The starting design is a 125-residue nanobody set against a winged helix-turn-helix domain-containing protein from Comamonadaceae. Every effect on binding described here, like every structure, comes from computational prediction rather than laboratory testing. The nanobody is numbered sequentially along its chain, not by an antibody convention.

Target: MIAPMQHSVSFLDALGHGMADKRIDILRQIGQGGSISQAARAVGVSYKAAWQALDTLTNLAGAPLVERVVGGVGGGGARLTPAGRQLLEAADAMRQM

Starting design: EVQLQASGGGFVQPGGSLRLSCAASGYTDDDYAVGWFRQAPGKEREFVSAISLGEDEFTYYADSVKGRFTISRDNSKNTVYLQMNSLRAEDTATYYCAPVMPGGGGTFYAVAGYWGQGTQVTVSS

In silico complex, binder last:
């Protein structure tokens, strides 16, 4: 085995193009509203598409991005994990560059 | 906070059938899927099947149960069902249900750290 997979590069590739990426928008909306259903409506996609987008981002991050919370904003049971918040912070920082 | 209770386990001979129920109580919403997991003594808990709760119904099955198990839901009763047909000895386990979120690569992550008591399924001649 000559070289390991460059998971951090793949993750950054998704973020580097992500200012227009609906998947990042979905994650951002979950962080603001606490609901996958609300995020789907806000971005204009189906619930299944939002679910699949979150699955794709979770795969790229290698860690859960969303967790259950009691009494989440907007009635939903989801909020961002530390990994999910870090992903959005990285995306925001790239936008400011 | 949602509480999920699995029931309907029992003793059945190979080739038989059982239907498990997963009833929700407390706060419920459609931001989760419900996943079935099972754990045999001395083995790790493994994913069995999942179904979404919202308008967009989608289902998933582990390869080991595909074609034999069918997951379904009745939203009017806040209940998810697992119909298990053509049961085999290797299906013997305690079955649990839990709210799940996307885990990456088409996998599922159980959201809560509590699993409840589960329901025992024993397949033996």

All three binding loops take part. In CDR1, Asp30 and Asp31 hydrogen-bond to the target around Ser35, Ser37 and Tyr47, while Tyr32 lies against its Arg68. In CDR2, Asp56 and Phe58 meet the target's Tyr47 and Lys48. CDR3 rests Met101 and Pro102 on a largely nonpolar patch formed by the target's Ile36, Trp51, Leu54 and Val66, then offers the backbone of Gly104 to Gly106 to the target's Asp55. Each candidate is built on the working design, the best so far, and compared with it.

The first candidate, G104K/G106K, is predicted to bind far more loosely than the working design. Both CDR3 glycines donate backbone hydrogen bonds to the target's Asp55. Lysines might seem natural partners for that acid, yet the model can no longer place the binder reliably. The long side chains may disturb the turn that presents the backbone.

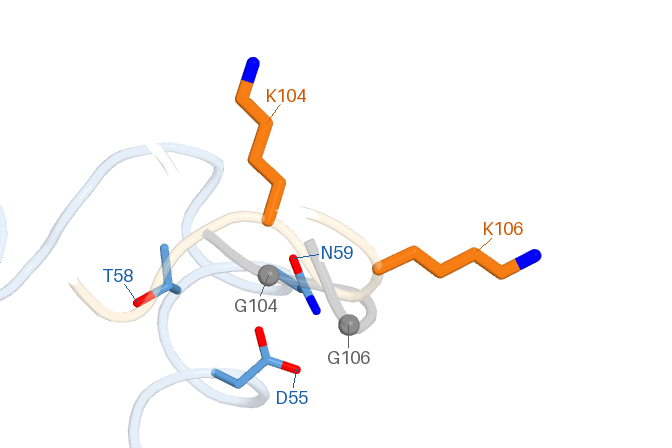
G104K/G106K near Asp55, Thr58 and Asn59, with old side chains gray, new ones orange and target residues blue. Throughout, dashed lines are the polar contacts of just the one model drawn; the text follows the consensus of the predictions, so the two can differ.

Grafting D29S/D31S onto the working design leaves its predicted grip about unchanged. Ser29 bonds to the backbone of the target's Gly76, and Ser31 trades the aspartate's broad network for bonds to the Gly34 and Ile36 backbone. The binder's Asp30 picks up the target's Ser35, which may compensate.

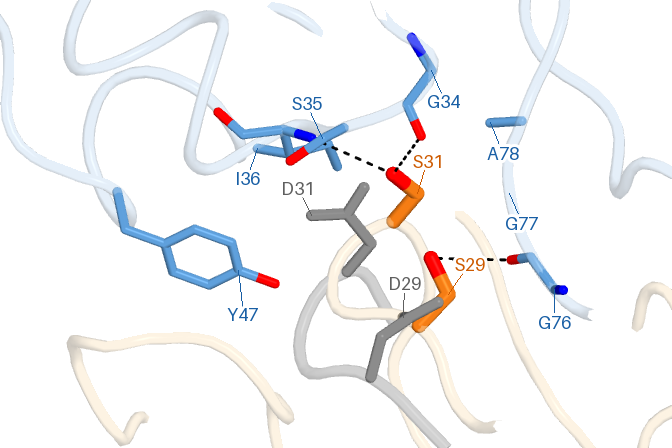
D29S/D31S near target Gly34, Ser35, Ile36 and Gly76.

With Y32F/Y109R, binding is expected to increase. Phe32 keeps a ring against the target's Arg68 but loses the hydroxyl's bond to Gly77. In CDR3, Arg109 retains contact with the target's Pro64 and adds a hydrogen bond to the Val66 backbone. That bond is a plausible source of the gain, though neither replacement is tested alone. This becomes the working design.

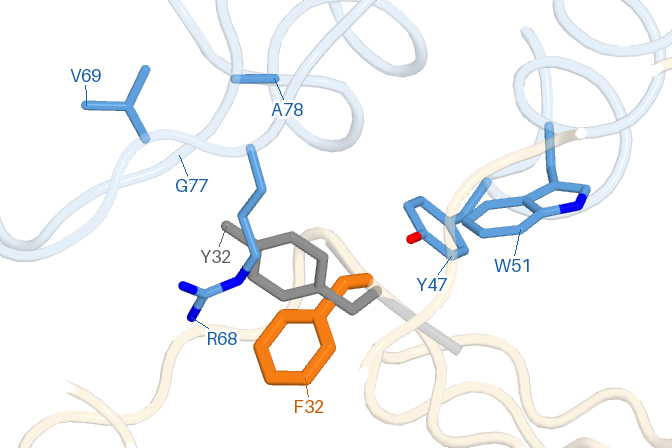
Y32F near target Tyr47, Trp51, Arg68 and Gly77.

The D31N/G103T change is predicted to hurt binding. Asn31 loses the aspartate's bonds to the target's Ser37 and Tyr47, and Thr103 only grazes Thr58. The binder also gives up a salt bridge from Asp29 to the target's Arg68, and Pro102 leaves the target's Leu54, so both loops appear unsettled.

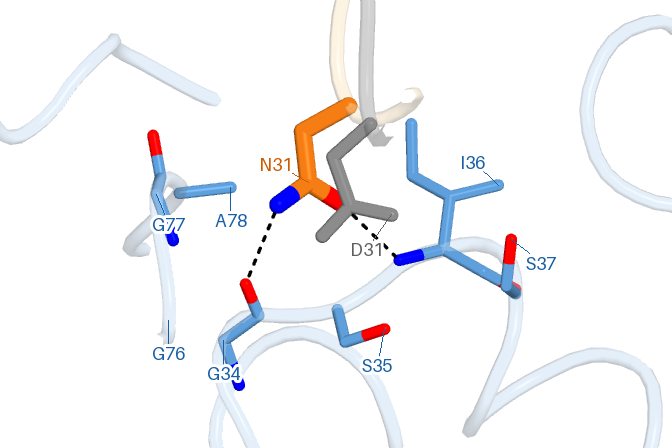
D31N near target Gly34, Ser35, Ile36 and Ser37.

Modelling F32D/G105H suggests poorer binding. Asp32 forms a salt bridge with the target's Arg68 in place of ring contact, while His105 exchanges the backbone bond to Asp55 for a bond to Asn59. An exposed ion pair competes with water, and these new contacts probably fail to repay what is lost.

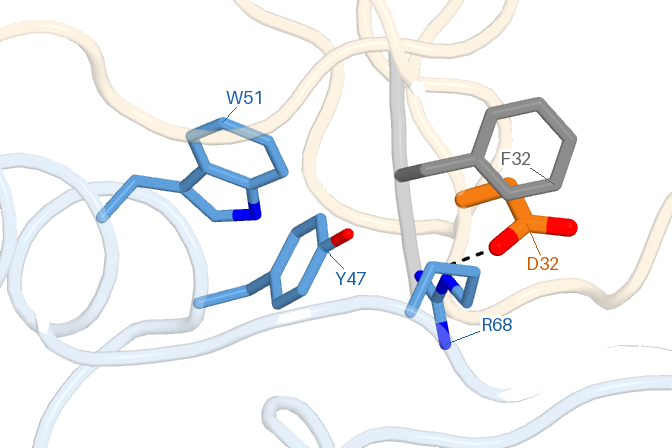
F32D near target Tyr47, Trp51 and Arg68.

R109H/V111I is computed to impair binding. Ile111 meets the target's Arg68 much as valine does, but His109 keeps neither the Pro64 contact nor the Val66 backbone bond. Histidine seems too short to stand in for arginine here.

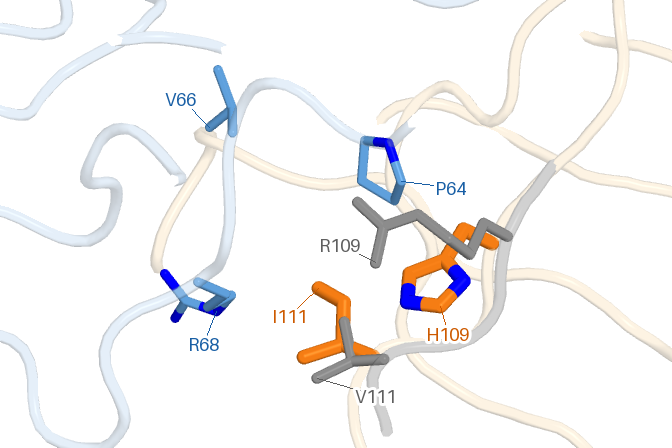
R109H/V111I near target Pro64, Val66 and Arg68.

The D31Y/M101F candidate is predicted to be on par with the working design. Tyr31 abandons the target's Ser35 and Ser37 for Arg68 and Gly77, while Phe101 spreads from Val66 onto Glu67, Arg68 and Ala78. Added aromatic contact may simply offset the missing hydrogen bonds.

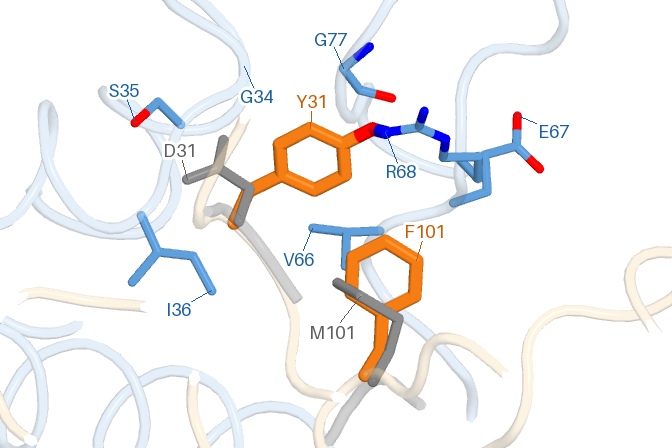
D31Y/M101F near target Ser35, Val66, Glu67 and Arg68.

Introducing D31G/F108I improves the computed grip on the target. Both positions lose contact: Gly31 keeps only a backbone bond to the target's Tyr47, and Ile108 just brushes the Trp51 that phenylalanine lies against. Their neighbours rearrange, however. The binder's Asp29 leaves the target's Arg68 to pair with Arg41 and Ser37, and Asp30 trades its Ser37 bond for a backbone-to-backbone bond with Ile36. Glycine's flexibility may permit this seating of CDR1. Both replacements enter the working design.

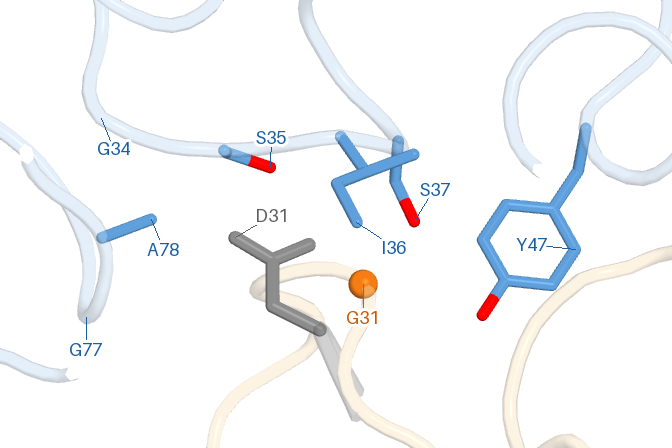
D31G near target Ser35, Ile36, Ser37 and Tyr47.

With G31I/F58G, binding is expected to fall steeply, and no dependable arrangement of the complex emerges. Isoleucine puts a branched side chain where the binder's backbone bonds to the target's Tyr47, and Gly58 removes the CDR2 ring that covers Tyr47, Lys48 and Trp51. Either could be responsible.

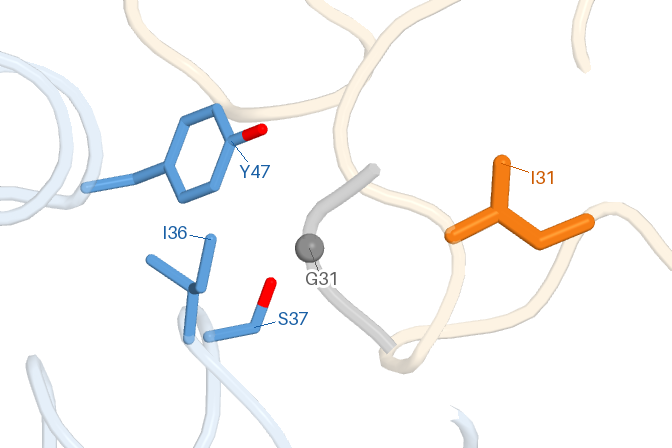
G31I, laid onto the earlier design's pose, near target Ile36, Ser37 and Tyr47.

The D30E/G104S change is predicted to hurt binding severely. Glu30 loses the backbone bond to the target's Ile36, and the binder's Asp29 parts from Arg41. In CDR3, positions 104 to 106 all release the target's Asp55, bonding instead to Ala63 and Asn59. Two chemically modest replacements thus appear to dislodge two anchors.

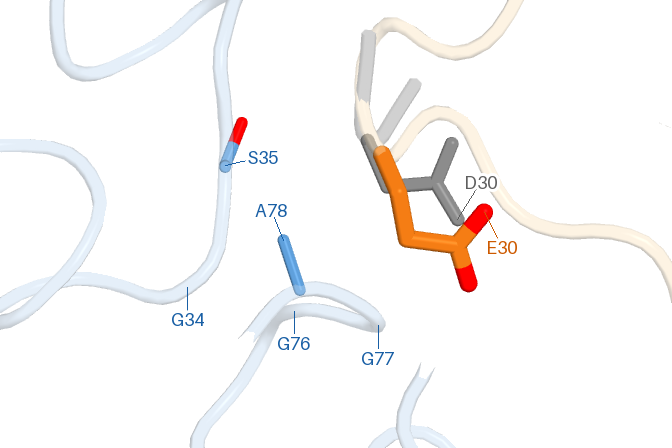
D30E near target Gly34, Ser35, Gly76 and Gly77.

Modelling P99I/G106R suggests much poorer binding. Ile99 hardly reaches the target's Arg68, against which proline rests, and Arg106 loses the Asp55 bond without finding another partner. The binder's Arg109 also lets go of the target's Val66 backbone. Removing a rigid proline and a flexible glycine together may reshape CDR3.

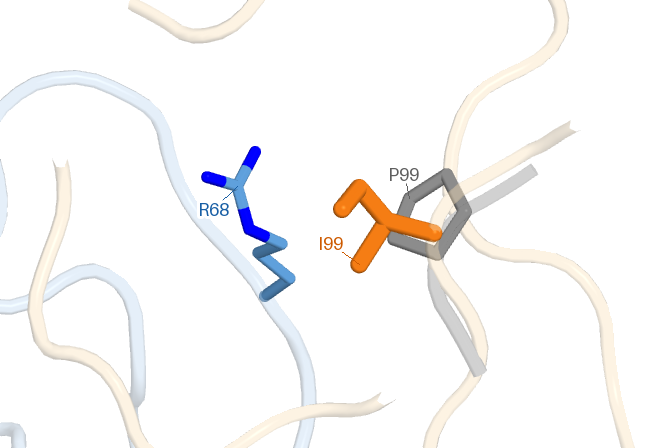
P99I near target Arg68.

G31D/A33V makes little difference to predicted binding. Asp31 recovers its network around the target's Ser35 and Ser37, and Val33 touches Tyr47 as well as Trp51. The binder's Asp30 takes over the salt bridge to the target's Arg41 from Asp29. CDR1 seems to have more than one comparable way of meeting this polar patch.

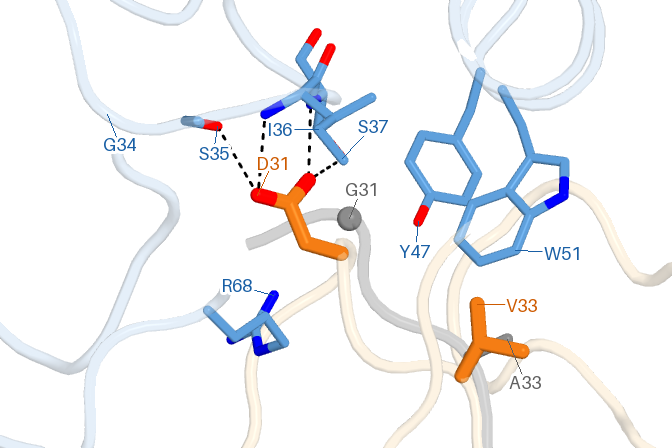
G31D/A33V near target Ser35, Ser37, Tyr47 and Trp51.

The F32L/F58Y candidate is predicted to bind more loosely than the working design. Leu32 still meets the target's Arg68 but no longer Gly77 or Ala78, and Tyr58 keeps Tyr47 and Lys48 while losing Trp51. The CDR1 bonds to the target's Ile36, Ser37 and Arg41 also lapse. Phenylalanine's flat, wholly nonpolar ring may fit better at one or both sites.

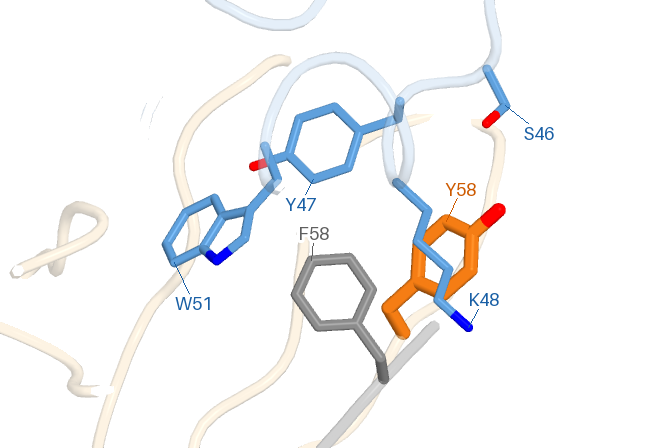
F58Y near target Ser46, Tyr47, Lys48 and Trp51.

Grafting D30E/G106D onto the working design greatly loosens its predicted grip. Glu30 again forfeits the backbone bond to the target's Ile36, and the binder's Asp29 again loses Arg41. Asp106 gives up the bond to the target's Asp55, perhaps through repulsion, and only skims Asn59. The recurring CDR1 losses cast suspicion on glutamate at position 30.

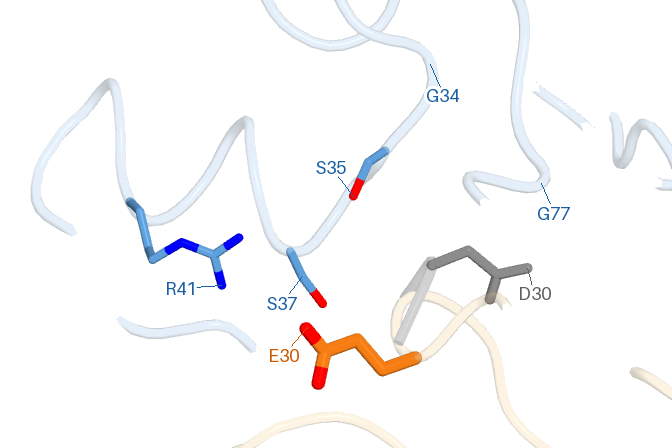
D30E near target Ser35, Ser37, Arg41 and Gly77.

With D56A/R109Y, binding is expected to decrease sharply. The CDR2 aspartate bonds to the backbone of the target's Tyr47 and Lys48 at the start of a helix, where free amide groups suit a carboxylate, and alanine cannot do this. Tyr109 keeps the target's Pro64 but loses the Val66 bond. Since the starting design manages with Tyr109, much of the damage plausibly comes from losing Asp56.

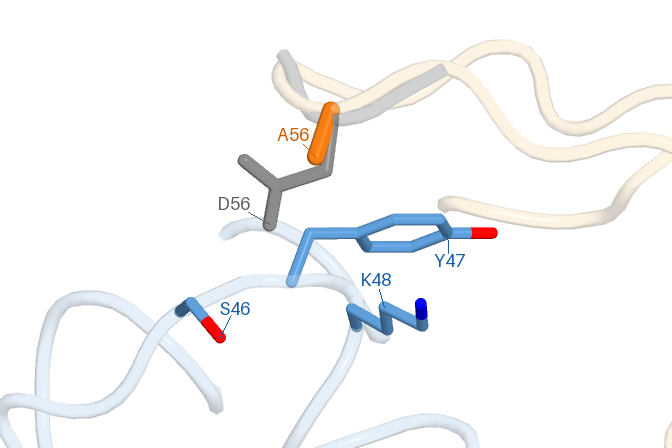
D56A near target Ser46, Tyr47 and Lys48.

The G26A/M101L change is predicted to help binding. Position 26, in CDR1, has no lasting contact with the target before or after, and Leu101 keeps Val66 while dropping methionine's contact with Ile36. The contacts do not explain the gain, although both new residues are less flexible and could steady their loops. The pair is carried into the working design.

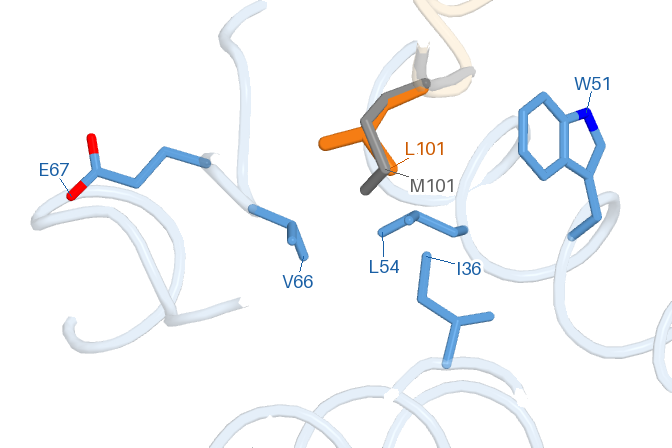
M101L near target Ile36, Trp51, Leu54 and Val66.

Modelling G105D/G106L suggests essentially unchanged binding. Both new residues preserve the glycines' backbone bonds to the target's Asp55, even though one is itself acidic and the other bulky. These positions can apparently take side chains provided the backbone stays in place.

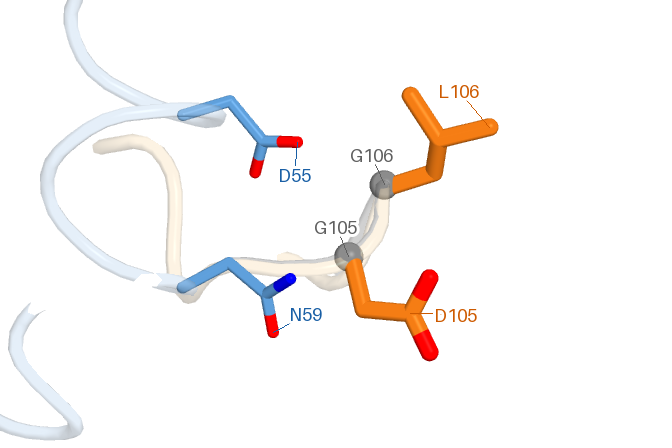
G105D/G106L near target Asp55 and Asn59.

D30M/G31F is expected to impair binding. Neither hydrophobic residue settles against the target, and their backbone bonds to its Ile36 and Tyr47 disappear, although the binder's Phe32 takes up the latter. Large nonpolar groups seem to gain nothing from this polar stretch.

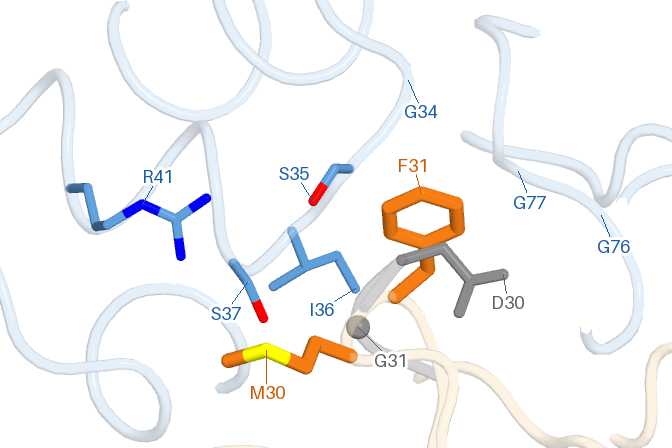
D30M/G31F near target Ser35, Ile36, Ser37 and Arg41.

The D30G/G113N candidate is computed to be about level with the working design. Gly30 retains the backbone bond to the target's Ile36 and adds one to Gly76, while position 113 in CDR3 remains peripheral. What position 30 contributes in this seating appears to be mainly its backbone.

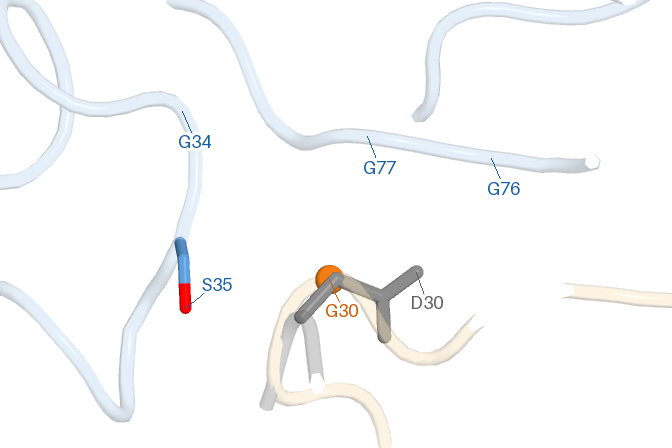
D30G near target Gly34, Ser35, Gly76 and Gly77.

The best design overall therefore carries G26A/D31G/Y32F/M101L/F108I/Y109R. It is predicted to bind far better than the starting design, with a confidently modelled interface.

Final design: EVQLQASGGGFVQPGGSLRLSCAASAYTDDGFAVGWFRQAPGKEREFVSAISLGEDEFTYYADSVKGRFTISRDNSKNTVYLQMNSLRAEDTATYYCAPVLPGGGGTIRAVAGYWGQGTQVTVSS

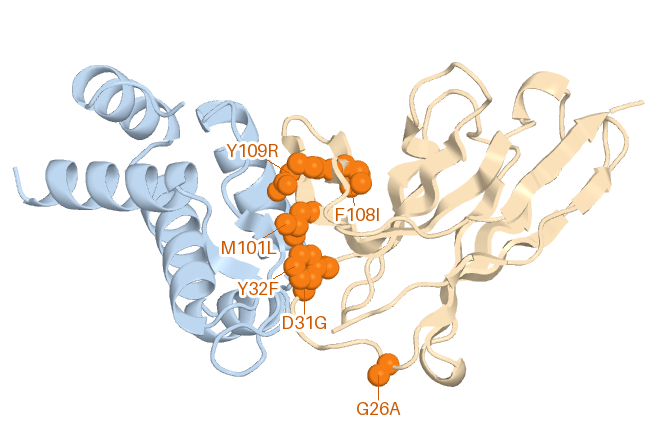
The whole final complex, with the target pale blue, the binder pale orange and side chains that differ from the start as orange spheres.

The predictions favor a binder that combines nonpolar cover with well-placed hydrogen bonds, many involving backbone. In CDR1, they favor Asp29 facing the target's Ser37 and Arg41, small residues at 30 and 31 that let the backbone reach its Ile36 and Tyr47, and phenylalanine at 32 against its Arg68. In CDR2, they favor aspartate at 56 for the backbone of the target's Tyr47 and Lys48, and phenylalanine at 58 extending to Trp51. In CDR3, they favor prolines at 99 and 102, a hydrophobic residue such as leucine at 101 over the target's Val66, a turn at 104 to 106 whose backbone faces Asp55, and arginine at 109 to reach the Val66 backbone.

Because replacements come in pairs, the cautions are inferences. The predictions weigh against glutamate at binder position 30, large nonpolar residues at 30 and 31 together, replacing Gly104, placing a charge at 106, and stripping the side chain from 56 or 58. Adding a charge opposite a charged target residue is no shortcut, since the candidates that do so at 32, 104 and 106 all displace existing contacts or unsettle the complex, and are computed to bind more weakly.